User: The target is a DUF2383 domain-containing protein from Methylococcales.

Target sequence: MRSCCKQVKEFVIFGRQLHAVIVRLYETLGEHAELERVRMLLDFLQRHERNLETALARFEKNSRGGILEAWLEYSPSLNAGQVLDDIKLPEKPSSDDIFAAALKFDDTLIELYRELAVKAADHKTREVFQNLLKLEEGEKNQIVRAALSLQDM

Starting minibinder: SAEEQELNALFVLMMIPHFPDAQELLKHAAKTELTDDQKEEIIRGLAERFGDGPDSLRKRLQAAIDQ

Predicted structure:
């Protein structure tokens, strides 16, 4: 039993699963939104999340050299449903509520990938998580820019 | 109302750089309450951003509204 440890693939699968459930959340919010401009924001956010999900799926499919099977002596709880449950969105969230939730989701993965890069036992594993960290930070920056543009309105 | 139309137009215009192509934003604009002047402003912004022809964008917007 490897209660101390997880493989690289477990973290990558968690990231992909989290992005998938976040897409579902944004789809549900969009179906119930009354204002088209809120639906437009959720459409933008859904595409960012789908892009991240696709990037992780592509990495899983294309990885070589046993990189996904590498072990880390780090075994945090990985529960996508719990991440969503920790976000307390009101029944009819404002655009500000939606942006705040989006940034918290991104920060969850950024914090995880940063810790994984620190805990990586070898250079190849560290590069994986450093690259995933840069990907998530780039997407967060686009969300921040959109949020700032709409707040100045 | 005029206030809602103004806010709607501002949202669409500010989101132009954040969408991958004109068609996705046109779908939202078609469902959004806008004046004719606001529609023309959005068409101009999309043409400038994505390189689509303004007449093509007008036809696409109208088709989306009619659907």
């Amino acid at each position: 039993m490897r209660s101390c440890c997880k493989q690289v693939k477990e973290f990558v699968i968690f990231g992909r699963q989290l992005h998938a459930v976040i897409v579902r959340l944004y789809e549900t919010l969009g179906e119930h939104a009354e204002l088209e401009r809120v639906r437009m924001l959720l459409d933008f956010l859904q595409r960012h999340e789908r892009n991240l999900e696709t990037a992780l799926a592509r990495f899983e499919k294309n990885s070589r050299g046993g990189i996904l099977e590498a072990w880390l002596e780090y075994s945090p709880s990985l529960n996508a449903g719990q991440v969503l449950d920790d976000i307390k969105l009101p029944e009819k969230p404002s655009s500000d509520d939606i942006f705040a939730a989006a940034l918290k989701f991104d920060d969850t993965l950024i914090e995880l990938y940063r810790e994984l890069a620190v805990k990586a036992a070898d250079h190849k594993t560290r590069e994986v998580f450093q690259n995933l960290l840069k990907l998530e930070e780039g997407e967060k920056n686009q969300i921040v820019r959109a949020a700032l543009s709409l707040q100045d309105m | 109302s005029a206030e809602e139309q103004e806010l709607n137009a501002l949202f669409v215009l500010m989101m132009i750089p954040h969408f991958p192509d004109a068609q996705e934003l046109l779908k939202h604009a078609a469902k959004t309450e806008l004046t004719d002047d606001q529609k023309e402003e959005i068409i101009r912004g999309l043409a400038e951003r994505f390189g689509d022809g303004p007449d093509s964008l007008r036809k696409r917007l109208q088709a989306a509204i009619d659907q």

Expert: All structures and binding outcomes here are computed predictions, not measurements.

User: What does Leu7→Glu do in the binder's first helix?

Expert: It ranks higher than the start and becomes the best design so far. Leu7 rests against the target's Arg37, whereas Glu7 forms a salt bridge with it. Pairing opposite charges plausibly helps, although the binder's Glu4 gives up its own bridge to Arg37 and its Leu25 loses contact with target Met40.

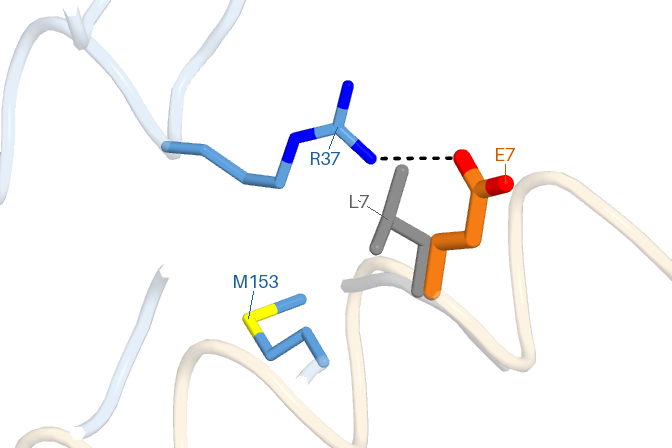
Leu7→Glu, with the old side chain in gray, the new one in orange, and target Arg37 and Met153 in blue. The close-ups each come from a single predicted structure, whose polar contacts are dashed; the text follows the consensus of the predictions, so the two can differ.

User: And Asn8→Trp, next door?

Expert: This variant scores below the best design so far. Asn8 only grazes target Arg37, while tryptophan spreads across target Glu36, Arg37 and Met40. Elsewhere, binder Leu25 regains Met40 and binder Phe19 leaves target Arg47. The large ring may suit this charged patch poorly despite covering more of it, and Asn8 stays.

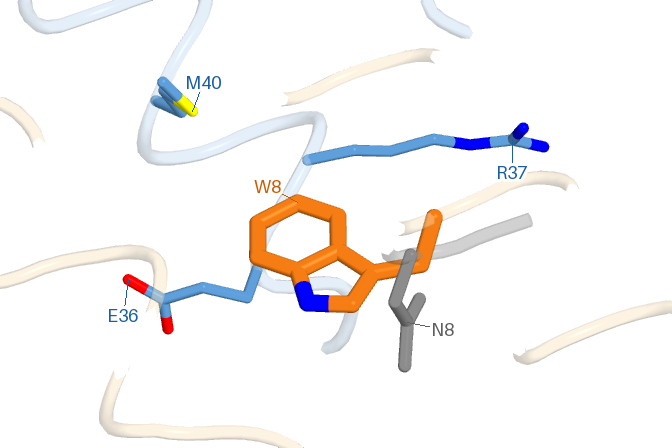
Asn8→Trp beside target Glu36, Arg37 and Met40.

User: How does Phe11→Ser fare?

Expert: It is a far poorer predicted binder. From the first helix, Phe11 nestles among the target's Arg37, Met40, Leu150 and Met153. With serine, the binder cannot be placed reliably, probably because a small polar group leaves this largely hydrophobic site unfilled.

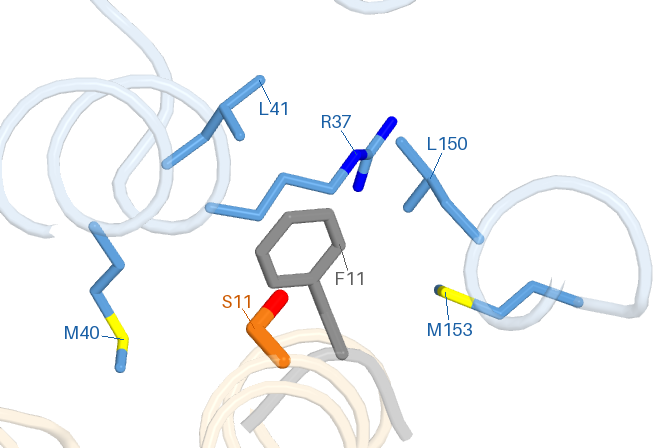
Phe11→Ser among target Arg37, Met40, Leu41, Leu150 and Met153.

User: What about Phe11→Ile?

Expert: That also ranks far lower, with no dependable arrangement of the complex. Isoleucine is hydrophobic, but shorter than phenylalanine and branched near the backbone. Greasiness alone seems insufficient to replace the ring between target Met40, Leu150 and Met153.

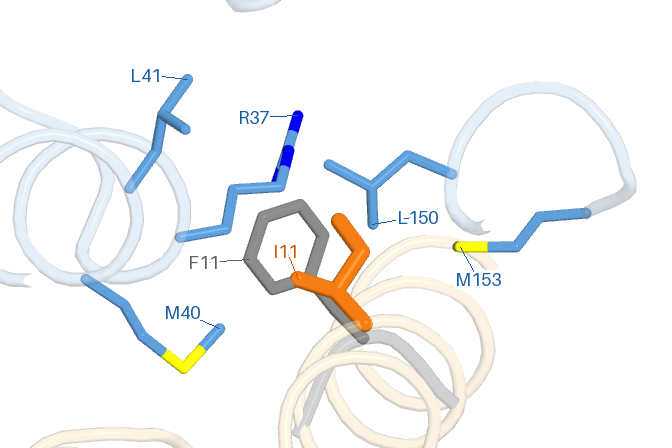
Phe11→Ile with target Arg37, Met40, Leu150 and Met153.

User: What happens with His18→Tyr, at the end of the first helix?

Expert: It scores about level with the best design so far, so His18 stays. Histidine touches target Phe44, Arg145 and Ala146, and has a backbone hydrogen bond to target Arg47. Tyrosine keeps only Phe44 and Ala146, while binder Glu24 gains a salt bridge to Arg47. Either ring appears adequate here.

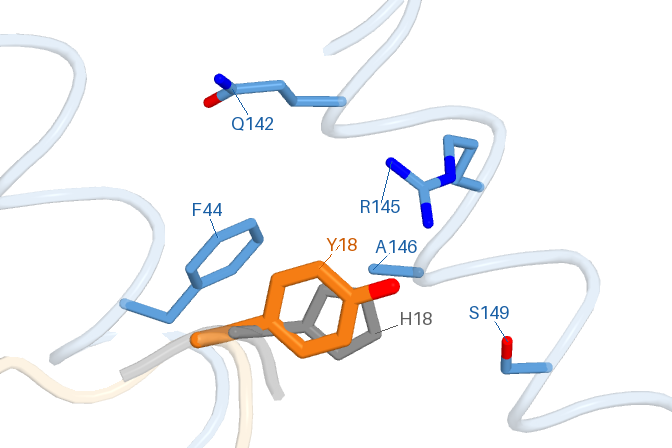
His18→Tyr near target Phe44, Arg145 and Ala146.

User: And Phe11→Met?

Expert: The variant scores far below the best design so far. Phenylalanine's contacts with target Arg37, Met40, Leu150 and Met153 give way to a complex too uncertain to interpret. Since flexible methionine fares like serine and isoleucine, the site probably needs a broad, flat ring. Phe11 is retained.

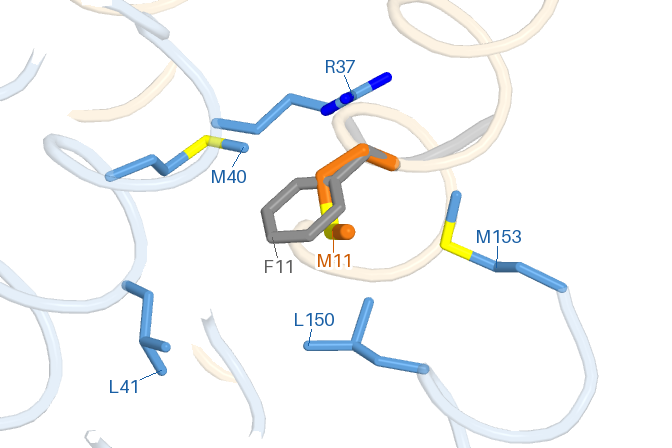
Phe11→Met, overlaid on the earlier design's pose, with target Arg37, Met40, Leu150 and Met153.

User: Does Leu10→Gln change anything?

Expert: The ranking is essentially unchanged, and Leu10 remains. Both side chains lean on target Met153 from the first helix, and the variant adds a salt bridge between binder Glu24 and target Arg47. This contact apparently does not require a fully hydrophobic residue.

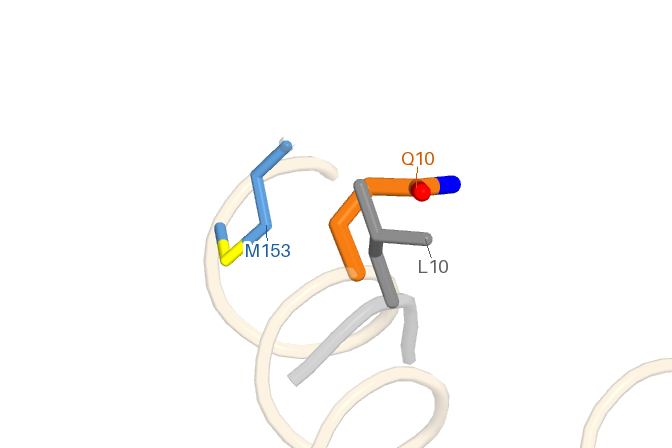
Leu10→Gln next to target Met153.

User: What comes of Met15→Arg?

Expert: It ranks far lower and is dropped. Met15, in the first helix, lies against the target's Met40, Phe44 and Leu150, while the arginine variant has no trustworthy bound position. A likely reason is the cost of burying a charge among nonpolar side chains that cannot replace its interactions with water.

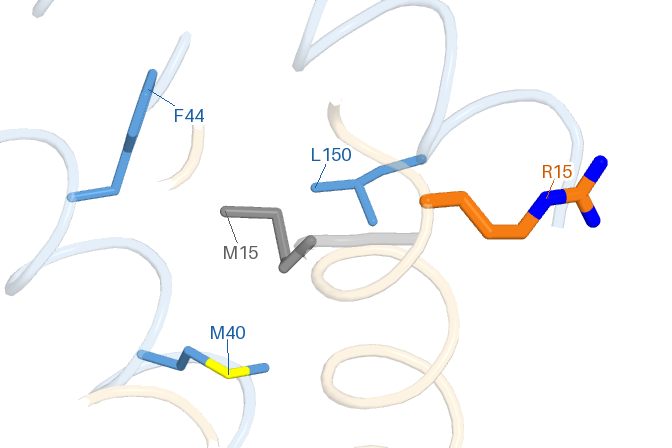
Met15→Arg, superimposed on the earlier design's pose, with target Met40, Phe44 and Leu150.

User: In the second helix, how about His28→Tyr?

Expert: This is a much poorer predicted binder. His28 hydrogen-bonds to target Glu36 and Asp43 and sits against target Arg39, Met40 and Asp43. With tyrosine, the placement of the binder is uncertain. Its longer side chain probably cannot reproduce the hydrogen-bond geometry of histidine's compact ring, and His28 stays.

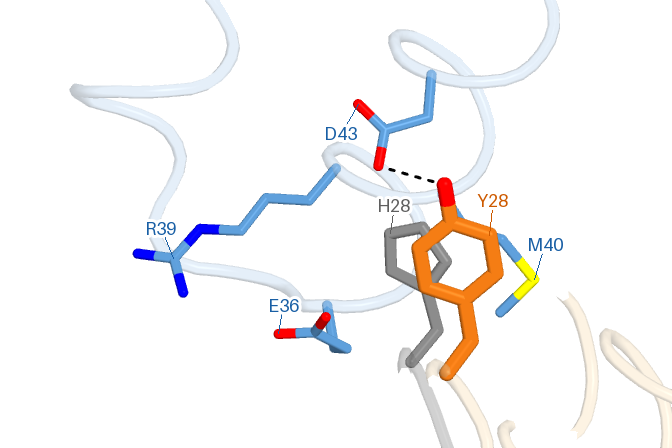
His28→Tyr facing target Glu36, Arg39, Met40 and Asp43.

User: Back in the first helix, what does Met14→Lys do?

Expert: It scores far above the best design so far and takes its place. Met14 touches target Ser149 and Leu150. Lysine preserves those contacts and adds a salt bridge to target Asp152, suggesting that a hydrocarbon stem with a positive tip suits this spot. Elsewhere, binder His18 gains a hydrogen bond to Ser149 and binder Leu25 returns to target Met40, while binder His28 sits less snugly against target Asp43.

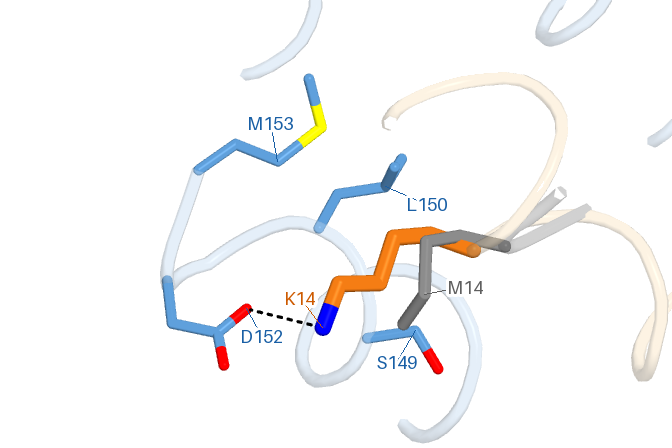
Met14→Lys with target Ser149, Leu150, Asp152 and Met153.

User: With Glu7 and Lys14 in place, how does His28→Ser do?

Expert: It ranks far lower. Histidine links target Glu36 and Asp43 through hydrogen bonds while touching target Arg39 and Met40, but serine yields no reliable complex. Both a larger and a smaller hydroxyl-bearing residue fall short, so histidine's particular reach and ring nitrogens probably matter.

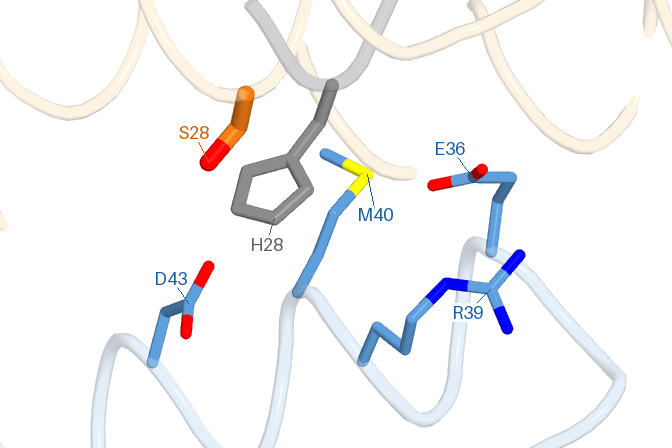
His28→Ser near target Glu36, Arg39, Met40 and Asp43.

User: And Glu24→Ser, in the same helix?

Expert: It scores about the same and is not carried forward. Glu24 sits near the like charge of target Asp43. Serine removes that pairing and hydrogen-bonds to target Arg47. Meanwhile, binder Lys27 forms a salt bridge with Asp43 but also approaches the positive Arg47, so the gains and costs may cancel.

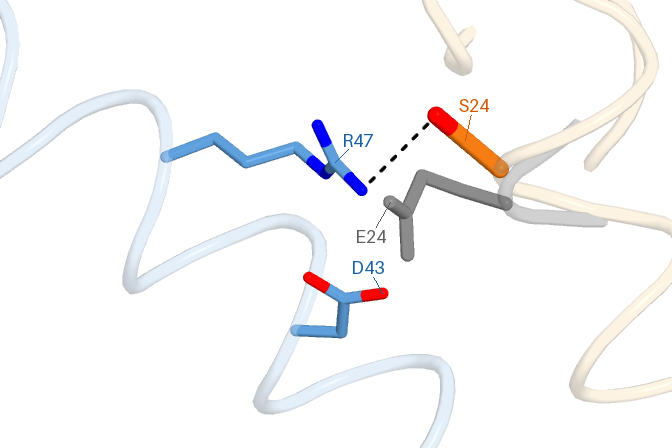
Glu24→Ser beside target Asp43 and Arg47.

User: What does Asn8→Trp do now that Lys14 is present?

Expert: It is again a poorer predicted binder. Asparagine's hydrogen bond to target Arg37 is exchanged for ring contacts with target Glu36, Arg37 and Met40. Other contacts shift too: binder Val12 loses Met40, and binder Thr32 settles against Glu36. The same outcome in both backgrounds suggests that the small polar residue fits better.

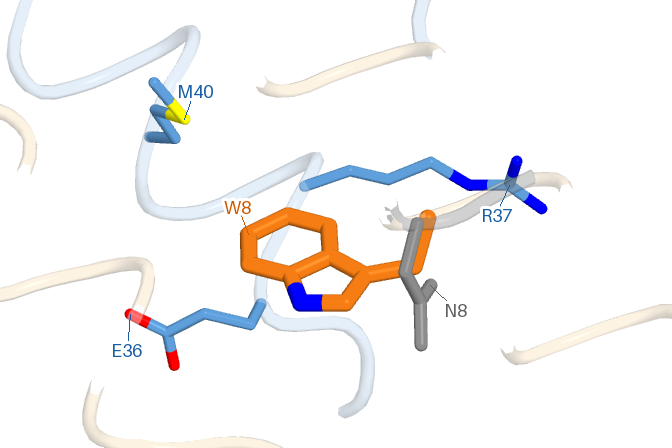
Asn8→Trp with target Glu36, Arg37 and Met40.

User: How about Val12→Ala?

Expert: The two designs rank about equally, so Val12 stays. Valine reaches target Met40 from the first helix, whereas alanine hardly does, and binder Leu25 also slips off Met40. Valine's contact looks dispensable, perhaps because the binder's Phe11 and Met15 still cover that methionine.

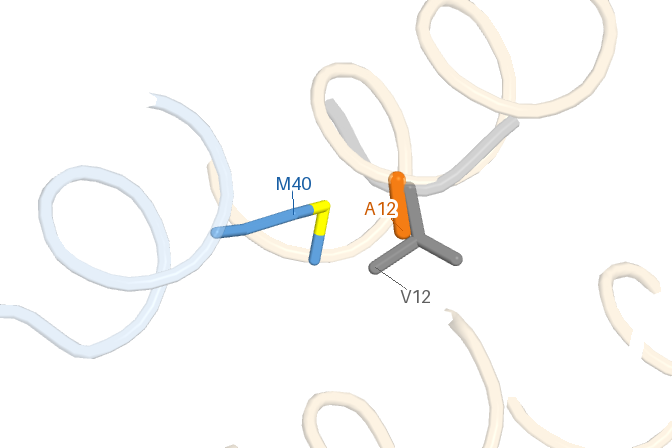
Val12→Ala next to target Met40.

User: What about Thr32→Met, in the loop after the second helix?

Expert: This is a better predicted binder and becomes the best design so far. Threonine only brushes target Glu36, while methionine lies along both Glu36 and Arg37. Its added length probably lets it reach the hydrocarbon portions of those charged side chains. In the binder, Glu4 also recovers its salt bridge to Arg37, Met15 gains target Ala146, and Val12 loses target Met40.

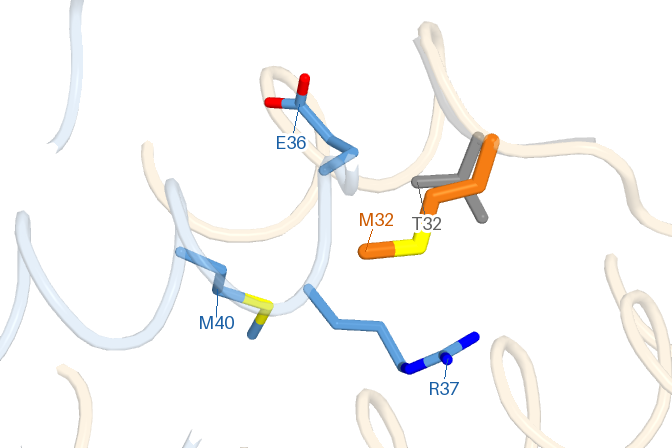
Thr32→Met near target Glu36, Arg37 and Met40.

User: On that design, how does His18→Lys fare?

Expert: It scores far below the best design so far. His18 touches target Phe44, Arg145 and Ala146 and hydrogen-bonds to target Ser149, whereas lysine keeps only Phe44 and Ala146. Binder Phe19 trades Phe44 for target Asp43, and binder Met15 loses Ala146. Given the earlier tolerance of tyrosine, the cost may come from losing the ring or placing a positive charge near Arg145.

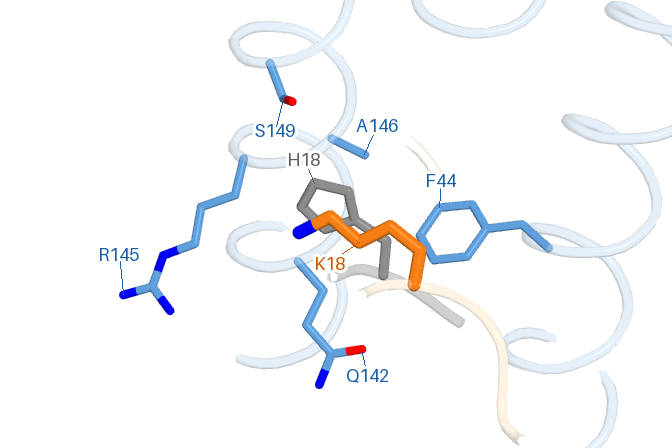
His18→Lys among target Phe44, Arg145, Ala146 and Ser149.

User: And Leu25→Phe, in the second helix?

Expert: It ranks lower, and Leu25 is kept. Either residue contacts target Met40, but the surroundings change. Binder Met32 gains Met40, binder Met15 loses both Met40 and target Ala146, and binder Glu4 loses its bridge to target Arg37. The bulkier ring may disturb how its neighbors fit around Met40.

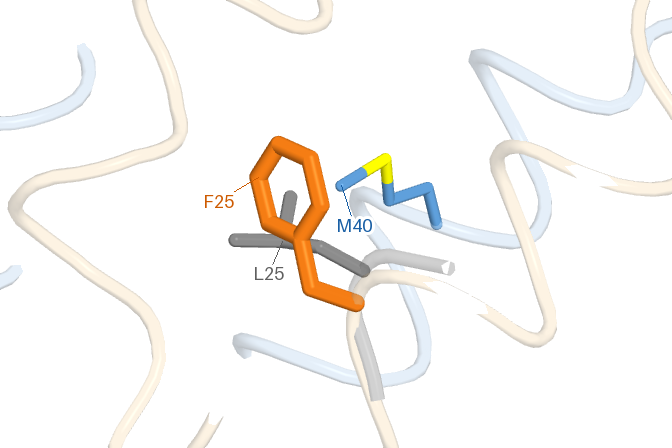
Leu25→Phe beside target Met40.

User: What happens with Glu7→Leu, which restores the starting residue?

Expert: It scores on a par with the best design so far, and Glu7 stays. The salt bridge to target Arg37 reverts to a simple packing contact. Glutamate's earlier advantage thus seems to depend on context, possibly because the binder's Glu4 and Met32 now both engage Arg37.

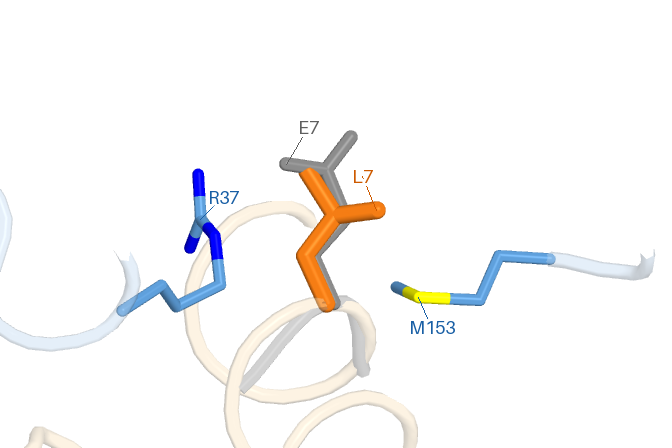
Glu7→Leu with target Arg37 and Met153.

User: How does His18→Tyr do in this background?

Expert: Once more it ranks about level, leaving His18 in place. Tyrosine keeps the contacts with target Phe44, Arg145 and Ala146 but lacks the hydrogen bond to target Ser149. Binder Met15 loses Ala146, and binder Phe19 loses Phe44. The lysine variant shares these losses, so they alone do not explain its steep drop, which more likely reflects shape or charge.

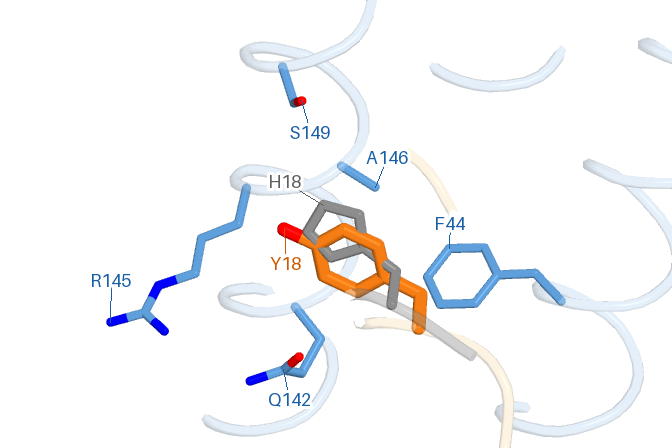
His18→Tyr near target Phe44, Arg145, Ala146 and Ser149.

User: Which design is best overall?

Expert: The one carrying Leu7→Glu/Met14→Lys/Thr32→Met. It is a far better predicted binder than the start, and its interface is modelled with confidence.

Final sequence: SAEEQEENALFVLKMIPHFPDAQELLKHAAKMELTDDQKEEIIRGLAERFGDGPDSLRKRLQAAIDQ

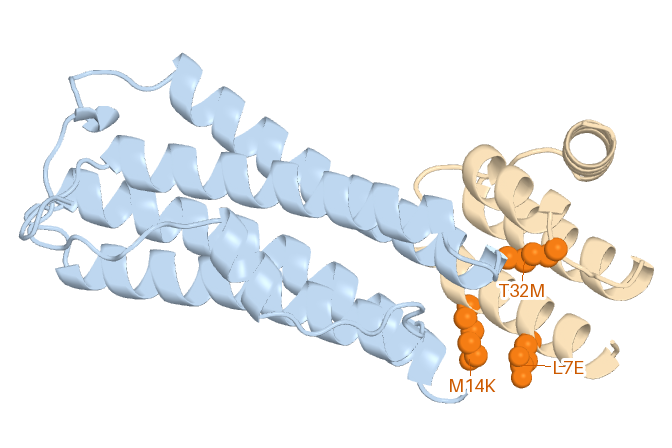
The whole final complex, with the target in pale blue, the binder in pale orange, and the side chains that differ from the start as orange spheres.

User: What does this target want from a binder?

Expert: The predictions favor a hydrophobic center over the target's Met40, Phe44, Leu150 and Met153, supplied by an aromatic Phe11 and a nonpolar Met15 on the binder. They also favor histidine at binder position 28, linking target Glu36 and Asp43, and a ring at position 18, either histidine or tyrosine.

Around that center, they reward side chains that match the charged rim: Lys14 reaching target Asp152, and a long Met32 lying along target Glu36 and Arg37. Glutamate at binder position 7 helps in one background and is neutral in another, while positions 10, 12 and 24 tolerate the replacements tried.

They disfavor giving up the binder's Phe11 or His28, placing a positive side chain at 15 or 18, and adding a bulky ring at 8 or 25. Covering more of the target does not by itself improve predicted binding, which seems to depend on matching its local shape and charge.